Researcher: How does a binder grip a surface where small hydrophobic patches lie among polar and charged side chains? That is the problem posed by this site on an ArsR family DNA-binding transcriptional regulator from Clostridiales Family XVII Incertae Sedis.

The target is: MAEKTTETYALWADFWQALSHPIRLRVLETLRQHGELNVGQLVDRVGIGQGHLSNHLACLKNCGLVTTEAQGRYVYYRMADDRVPALLDLGEAIFSDHWAGVATCAVVSRPAVPNRE

The starting minibinder, of 93 residues, is: SKEKRKRLEKLEKKFEKLFEKYAEKLEDDAFAYDYFETQVATNLALIAYNLDKIDKISDEDFEEIVEDFKEDLEGIEEFAEEQLEKIKKRKAQ

Co-folded model of the target and the binder:
């Protein structure tokens, strides 16, 4: 393993930023639940607007979180790495224990996420 | 909605031309090519999705969708040009 530099930490932080968007988290959770889905199925199941979806999906793919297969006019997406579900589970567990602190953190604050039902 | 269909088909051709313009130029950088190809392919799939549902799209939603595609066209071209500049700099050194 190469010793970490300032540049390496910046790239590692950029990797974590791939997971730090509500739409990208919903995409990953939906793929975990349903396996492989095309773009239209993602729009329908995630309930997201179509705006910038291509950017979110390309970001997830480039960072190694999802992979694709083209079939005619469809592009199918699935999780690329078996470790991603475990990563999400661990992150959710920590978040669930500390959500109030996350909701009030001035550095990372955004509109509160009122419920995980 | 013949007019909405024509507008989406025009956008479809613009994404296809964008791919033709940059794909070979970007192939020297696997990550740049893959990101570019995925962006184009995903937008073409979104156009197909909207063509299939075109009669269910309100006029207001349709204009928003078209504007989103136009923004994506611009963003993908900007990305491609930035990556080409990086590739040229690496080859010059």
């Amino acid at each position: 393993m190469a010793e970490k530099t300032t540049e390496t930490y910046a790239l590692w932080a950029d990797f974590w930023q791939a997971l730090s968007h509500p739409i990208r988290l919903r995409v990953l959770e939906t793929l975990r639940q349903h396996g492989e889905l095309n773009v239209g199925q993602l729009v329908d199941r995630v309930g997201i607007g179509q705006g910038h979806l291509s950017n979110h999906l390309a970001c997830l793919k480039n960072c190694g979180l999802v992979t694709t297969e083209a079939q005619g006019r469809y592009v199918y997406y699935r999780m690329a790495d078996d470790r991603v579900p475990a990563l999400l589970d661990l992150g959710e567990a920590i978040f669930s224990d500390h959500w109030a602190g996350v909701a009030t953190c001035a550095v990372v604050s955004r509109p509160a996420v009122p419920n995980r039902e | 909605s013949k007019e909405k269909r024509k507008r989406l088909e025009k956008l479809e051709k613009k994404f296809e031309k964008l791919f033709e313009k940059y794909a070979e130029k970007l192939e020297d950088d696997a990550f740049a090519y893959d990101y570019f190809e995925t962006q184009v392919a995903t937008n073409l799939a979104l156009i197909a999705y909207n063509l299939d549902k075109i009669d269910k799209i309100s006029d207001e939603d349709f204009e928003e969708i078209v504007e989103d595609f136009k923004e994506d066209l611009e963003g993908i071209e900007e990305f491609a040009e930035e990556q080409l500049e990086k590739i040229k700099k690496r080859k010059a050194q």

Modeller: All structures and binding effects here are computed, not measured. The binder's second helix supplies most of the interface, from D34 paired with target K61 to Y49 hydrogen bonded to target D44.

Researcher: Take the binder mutant D34M+A45K+L51D. D34 has that salt bridge, A45 rests on target V39, and L51 has no steady partner. True or false: it is predicted to bind less tightly than the start.

Modeller: True, far less tightly. No reliable pose emerges, so losing the salt bridge is only a possible cause. The start remains the current lead.

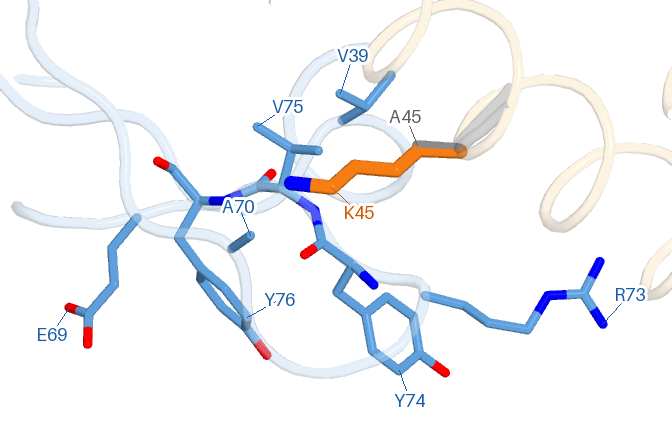
A45K laid onto the earlier pose near target V39 and Y74, with the old side chain gray, the new one orange and target residues blue. In every panel, a dashed line is a polar contact in that particular model; the text counts only contacts that most of the models share.

Researcher: In Q39F+A45E+D68N, the original Q39 hydrogen bonds to target N55 and touches A58, A45 meets V39, and D68 meets G51. Does predicted binding get worse or better?

Modeller: Better, most likely, and this becomes the current lead. F39 covers target S54, N55 and A58. E45 hydrogen bonds to the backbone of target V39 and V75 and lies against Y74, while N68 stays on G51. Broader packing and backbone anchoring may both help, though no edit is isolated.

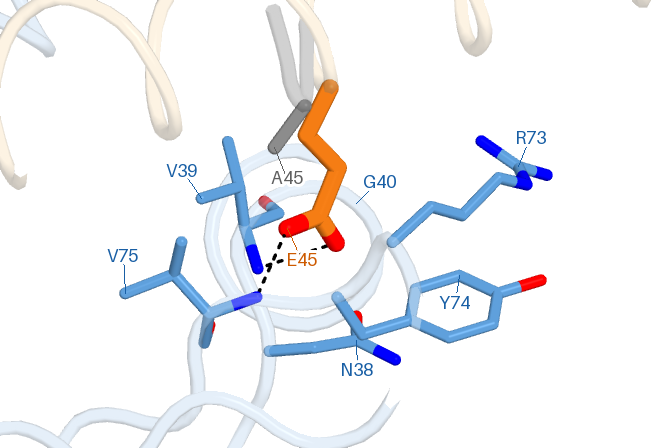
A45E beside target V39, Y74 and V75.

Researcher: Judge F31M+F39H+E45G, which replaces those new residues at 39 and 45 along with F31, a neighbour of target N62. Does modelled binding drop?

Modeller: Yes, it drops steeply. H39 keeps the same partners, but M31 only grazes target N62, and G45 makes no hydrogen bonds to the target backbone. Removing that anchor plausibly contributes.

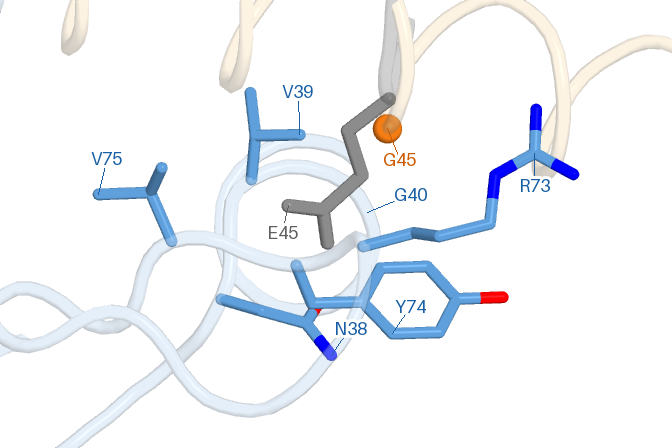
E45G beside target V39, R73 and V75.

Researcher: K53 and I65 lightly brush target D44 and Q50 respectively, and D72 hydrogen bonds to target N55. Is K53L+I65T+D72P expected to increase affinity?

Modeller: No; a large decrease is expected. L53 and T65 have no lasting contacts, and P72 just skims target S54 and N55. Proline gives up the hydrogen bond and may also distort the binder's third helix.

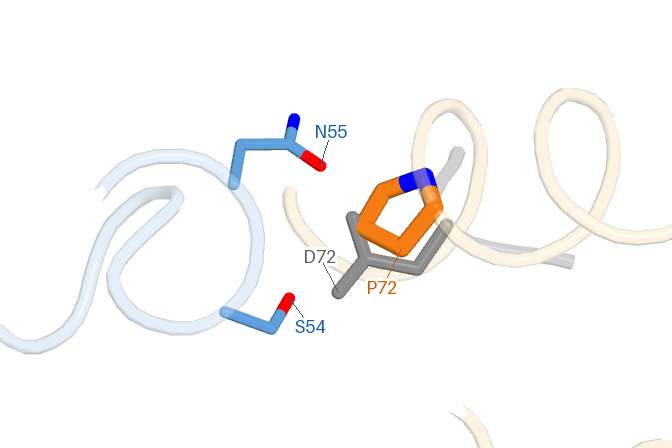
D72P with target S54 and N55.

Researcher: Assume T38S+F39D+A41Y is introduced. T38 sits against target K61 and T68, F39 covers its patch, and A41 scarcely reaches target V75. Is binding predicted to drop?

Modeller: Yes, predicted to drop sharply, with no dependable pose. One possible cost is exchanging a ring for a carboxylate that must shed water beside target A58.

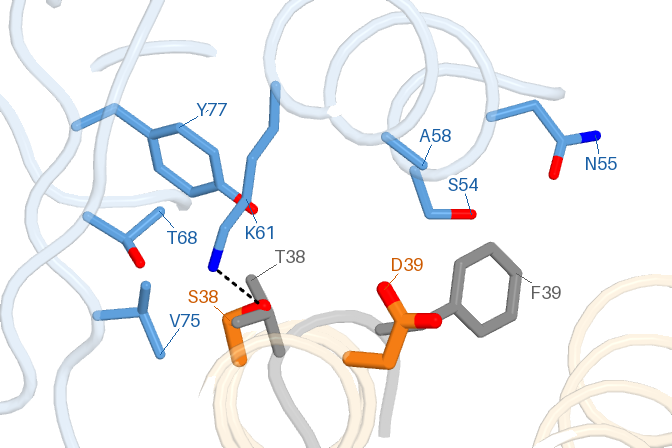
T38S and F39D near target N55, A58 and K61.

Researcher: F31Y+F39M+E45A alters the contact with target N62, the ring over target S54, N55 and A58, and the backbone anchor. True or false: predicted binding is weaker than the current lead's.

Modeller: True, much weaker. Y31 leaves target N62, M39 loses S54, and A45 retains only V39. Alanine's methyl cannot accept hydrogen bonds, which may compound the reduced packing.

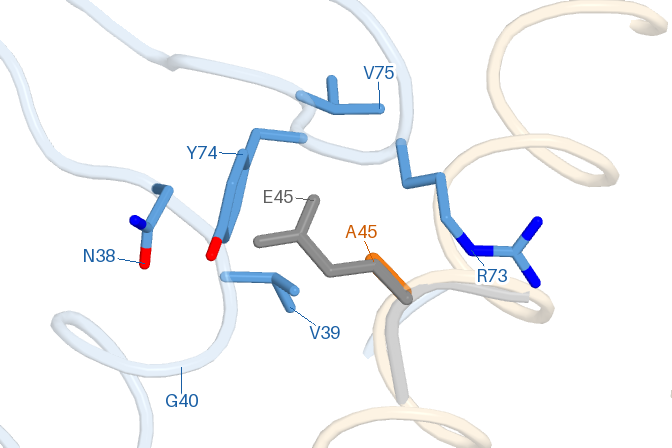
E45A near target V39, Y74 and V75.

Researcher: F31I+Y35K+F39Y changes the same two phenylalanines, plus Y35, which lies on target A58 and N62. Is modelled binding worse or better?

Modeller: Worse, most likely. Y39 keeps the ring's contacts, but K35 loses target A58 and I31 hardly meets N62. Thinner packing at this end of the helix could explain it.

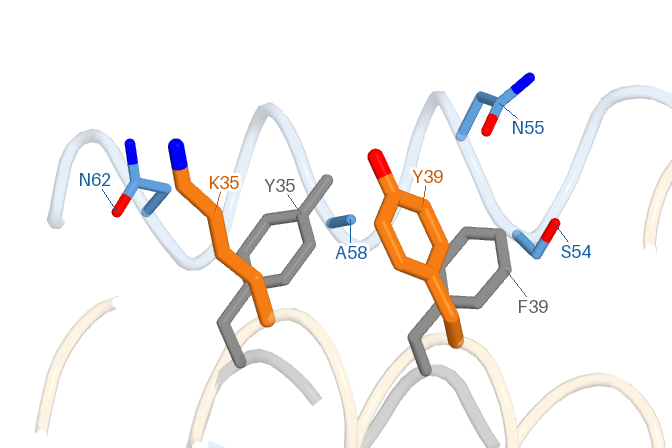
F39Y and Y35K with target S54, N55, A58 and N62.

Researcher: Judge D34E+Y35H+F39L, which edits the partner of target K61 and both rings on target A58. Does computed binding drop?

Modeller: Yes, a long way. E34 preserves the salt bridge, but H35 merely brushes target N62, and L39 reaches only A58. The smaller side chains seem to cover this target helix poorly.

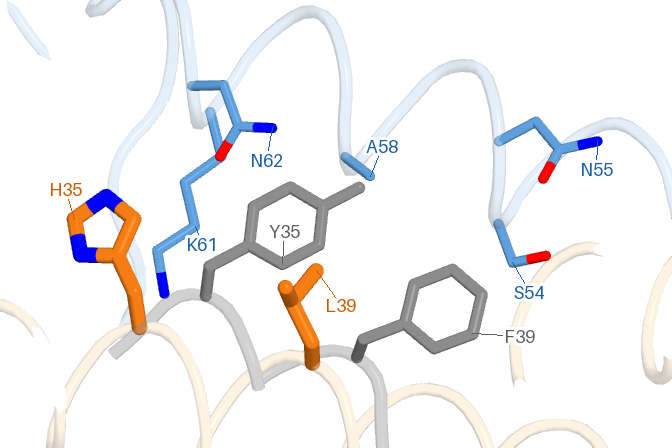
F39L and Y35H near target N55, A58 and N62.

Researcher: Is D34P+Y49R+I65E expected to raise affinity? D34 pairs with target K61, and I65 grazes Q50. Y49 lies across target G40, V43 and Q50 while hydrogen bonding to D44.

Modeller: No; a large fall is expected, and the binder cannot be placed with confidence. Disturbing both ends of the binding helix together may be responsible.

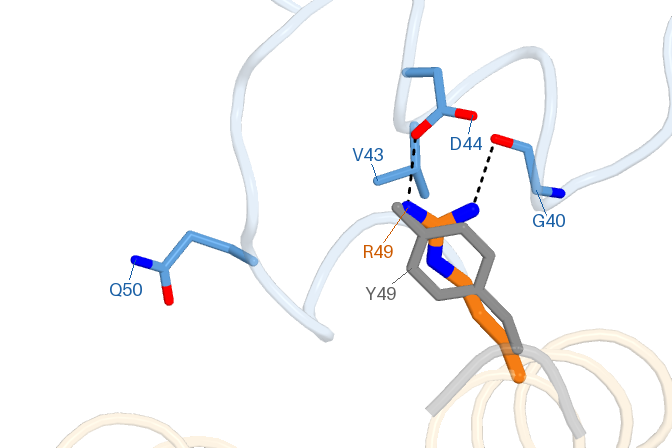
Y49R with target G40, V43, D44 and Q50.

Researcher: Suppose the mutant is T38R+T42V+L46Y. T38 contacts target K61 and T68, T42 touches target V39 and S54 and hydrogen bonds to Y77, and L46 meets V39. Is binding predicted to drop?

Modeller: Yes, predicted to drop heavily. There is no trustworthy pose to inspect, but valine lacks threonine's hydroxyl, and the larger residues on either side might crowd the interface.

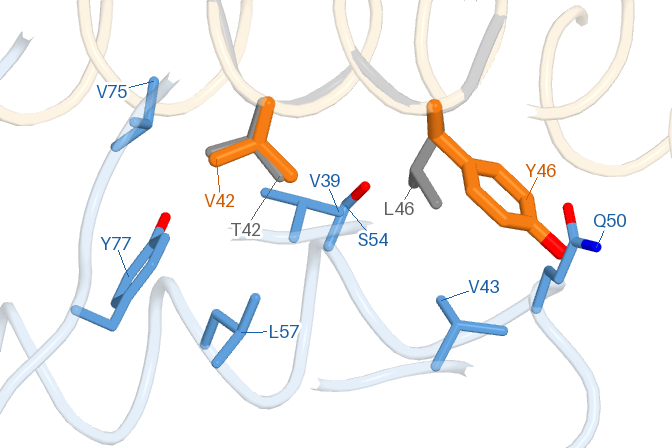
L46Y and T42V laid onto the earlier pose, near target V39, Q50, S54 and Y77.

Researcher: T42M+N43S+E45W replaces residues that hydrogen bond to target Y77, S54, and the backbone of V39 and V75, respectively. True or false: modelled binding weakens.

Modeller: True, and greatly. The pose is uncertain, but neither methionine nor tryptophan seems likely to reproduce the polar contacts it replaces.

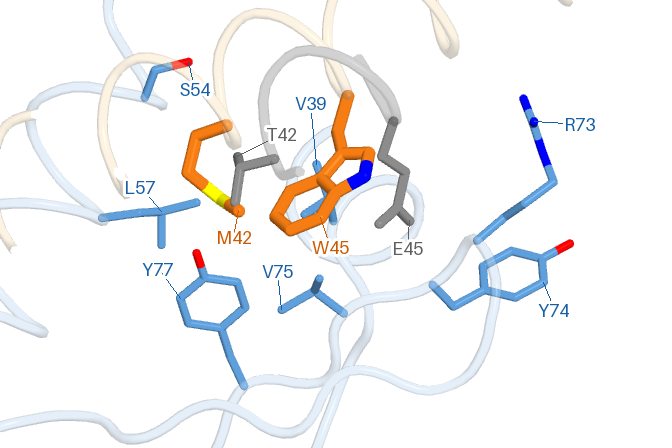
T42M and E45W near target V39, V75 and Y77.

Researcher: F39W+T42I+L46F enlarges the ring over target A58, the partner of target Y77, and the leucine on target V39. Does predicted binding get worse or better?

Modeller: Most likely worse. W39 holds the same patch, I42 meets target S54, L57 and A58, and F46 spreads over target V39, V43, Q50, L53 and S54. However, the hydrogen bonds to target Y77 and the V39 backbone disappear, as does the K61 salt bridge. Extra packing apparently fails to repay those losses.

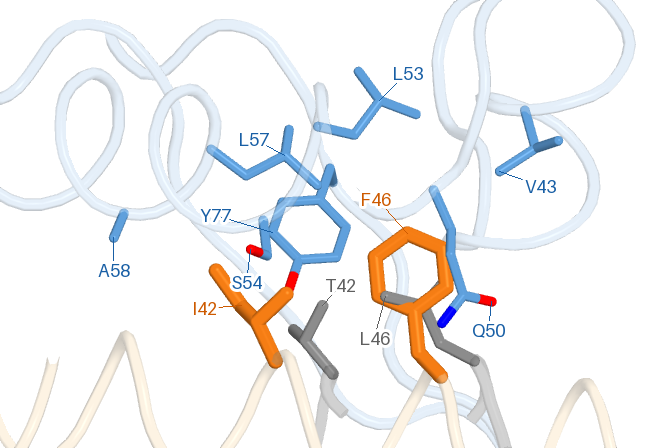
L46F and T42I with target V43, L53, L57 and Y77.

Researcher: Judge E3D+A41F+N43D. E3, in the first helix, has no steady target partner, A41 skims target V75, and N43 hydrogen bonds to target S54. Does predicted binding drop?

Modeller: No, it climbs, making this the current lead. D43 keeps the bond to target S54 and adds packing and a backbone hydrogen bond there. D3 and F41 make no stable contacts. Binder Y35 gains target N55 and C59, although some contacts lapse, including E45's bond to the V39 backbone. A carboxylate is a strong acceptor for a serine hydroxyl, so D43 may help, but the credit belongs to the edits together.

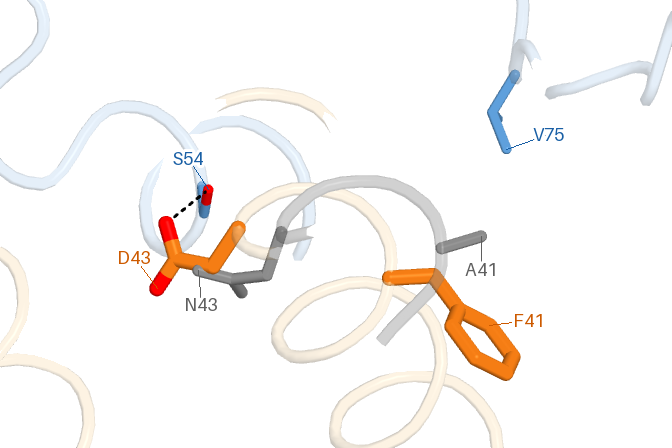
N43D and A41F with target S54 and V75.

Researcher: In this current lead, F39 still covers target S54, N55 and A58, D72 hydrogen bonds to target H52, and the binder's loop residue S58 has no regular contact. Is F39R+S58D+D72N expected to increase affinity?

Modeller: No; a large decrease is expected. R39 keeps the same neighbours, N72 switches to the backbone of target G51, and D43 loses its backbone bond to S54. The added charge at 39 and the lost charge at 72 are both suspects.

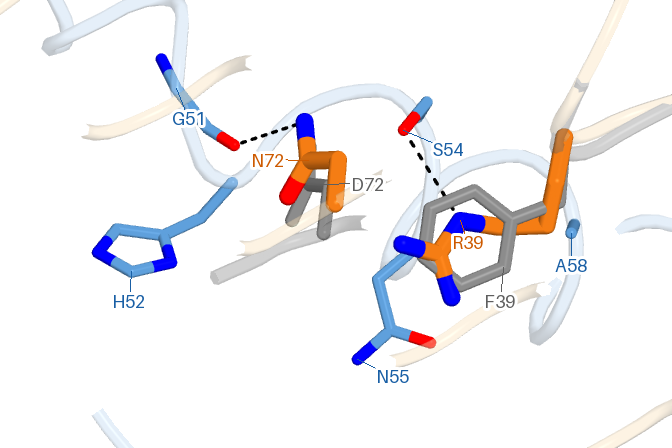
F39R and D72N with target G51, H52, S54, N55 and A58.

Researcher: Assume E37Q+F39R+S58D instead, replacing that ring and two binder residues without steady target contacts. Is binding predicted to drop?

Modeller: Yes, predicted to drop severely, even with D72 retained. R39 hydrogen bonds to target S54 and N55, but binder Y35 loses its hold on N55 and C59. This suggests that new hydrogen bonds here are a poor trade for an uncharged ring.

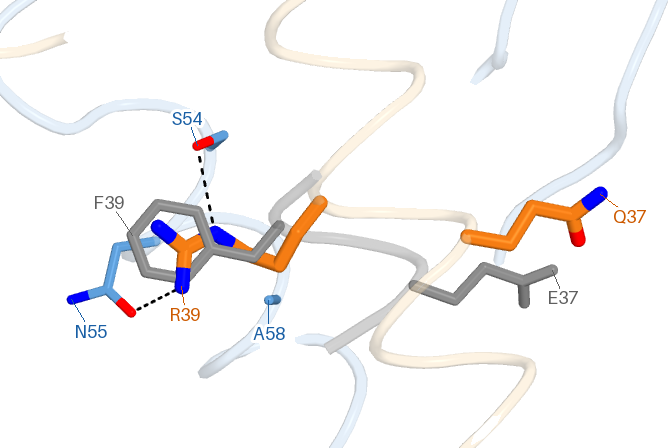
F39R and E37Q with target S54, N55 and A58.

Researcher: In D59E+V66I+D72N, only D72 starts with a steady target partner, H52. True or false: this mutant is predicted to bind less tightly than the current lead.

Modeller: True, far less tightly. E59 and I66 stay off the interface, and N72 again turns to the backbone of target G51. D43 loses part of its contact with target S54, and I65 leaves Q50. Aspartate probably suits the histidine better, though indirect effects of the other edits remain possible.

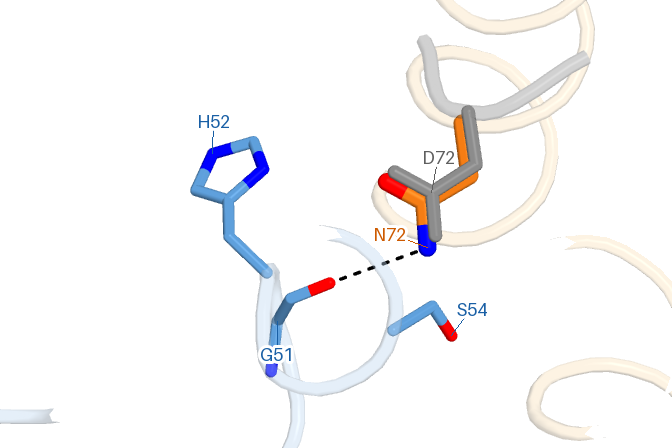
D72N with target G51, H52 and S54.

Researcher: Which design is best overall?

Modeller: The one carrying E3D+Q39F+A41F+N43D+A45E+D68N. It is predicted to bind far better than the start, with a confidently modelled interface.

Its sequence is: SKDKRKRLEKLEKKFEKLFEKYAEKLEDDAFAYDYFETFVFTDLELIAYNLDKIDKISDEDFEEIVENFKEDLEGIEEFAEEQLEKIKKRKAQ

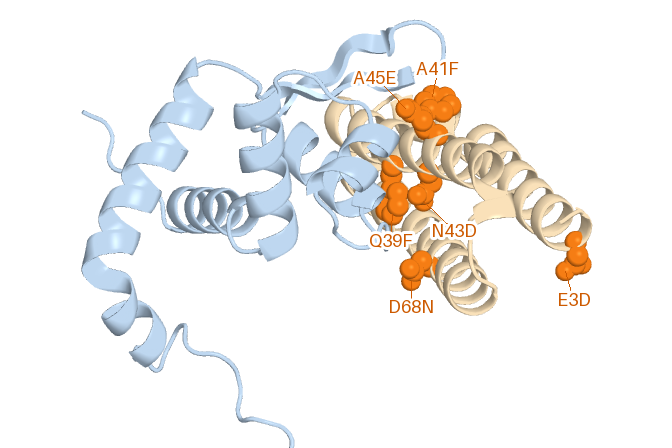
The whole final complex, with the target pale blue, the binder pale orange and side chains that differ from the start as orange spheres.

Researcher: What does this target want from a binder?

Modeller: The predictions favor a helix combining aromatic packing with well-placed polar groups, although the grouped edits make each preference an inference. Binder F39 and Y35 cover the target helix around N55 and A58. Carboxylates suit binder position 34 for target K61, 43 for S54, 45 for the V75 backbone and, from the third helix, 72 for H52. Compact threonines at binder 38 and 42 hydrogen bond to target K61 and Y77, while binder L46 and Y49 cover the target stretch from V39 to D44.

The predictions disfavor designs with charged or aliphatic replacements at 39, no tyrosine at 35, no carboxylate at 45 or 72, or prolines in the contacting helices. They also argue against adding hydrophobic bulk at the expense of existing hydrogen bonds and salt bridges.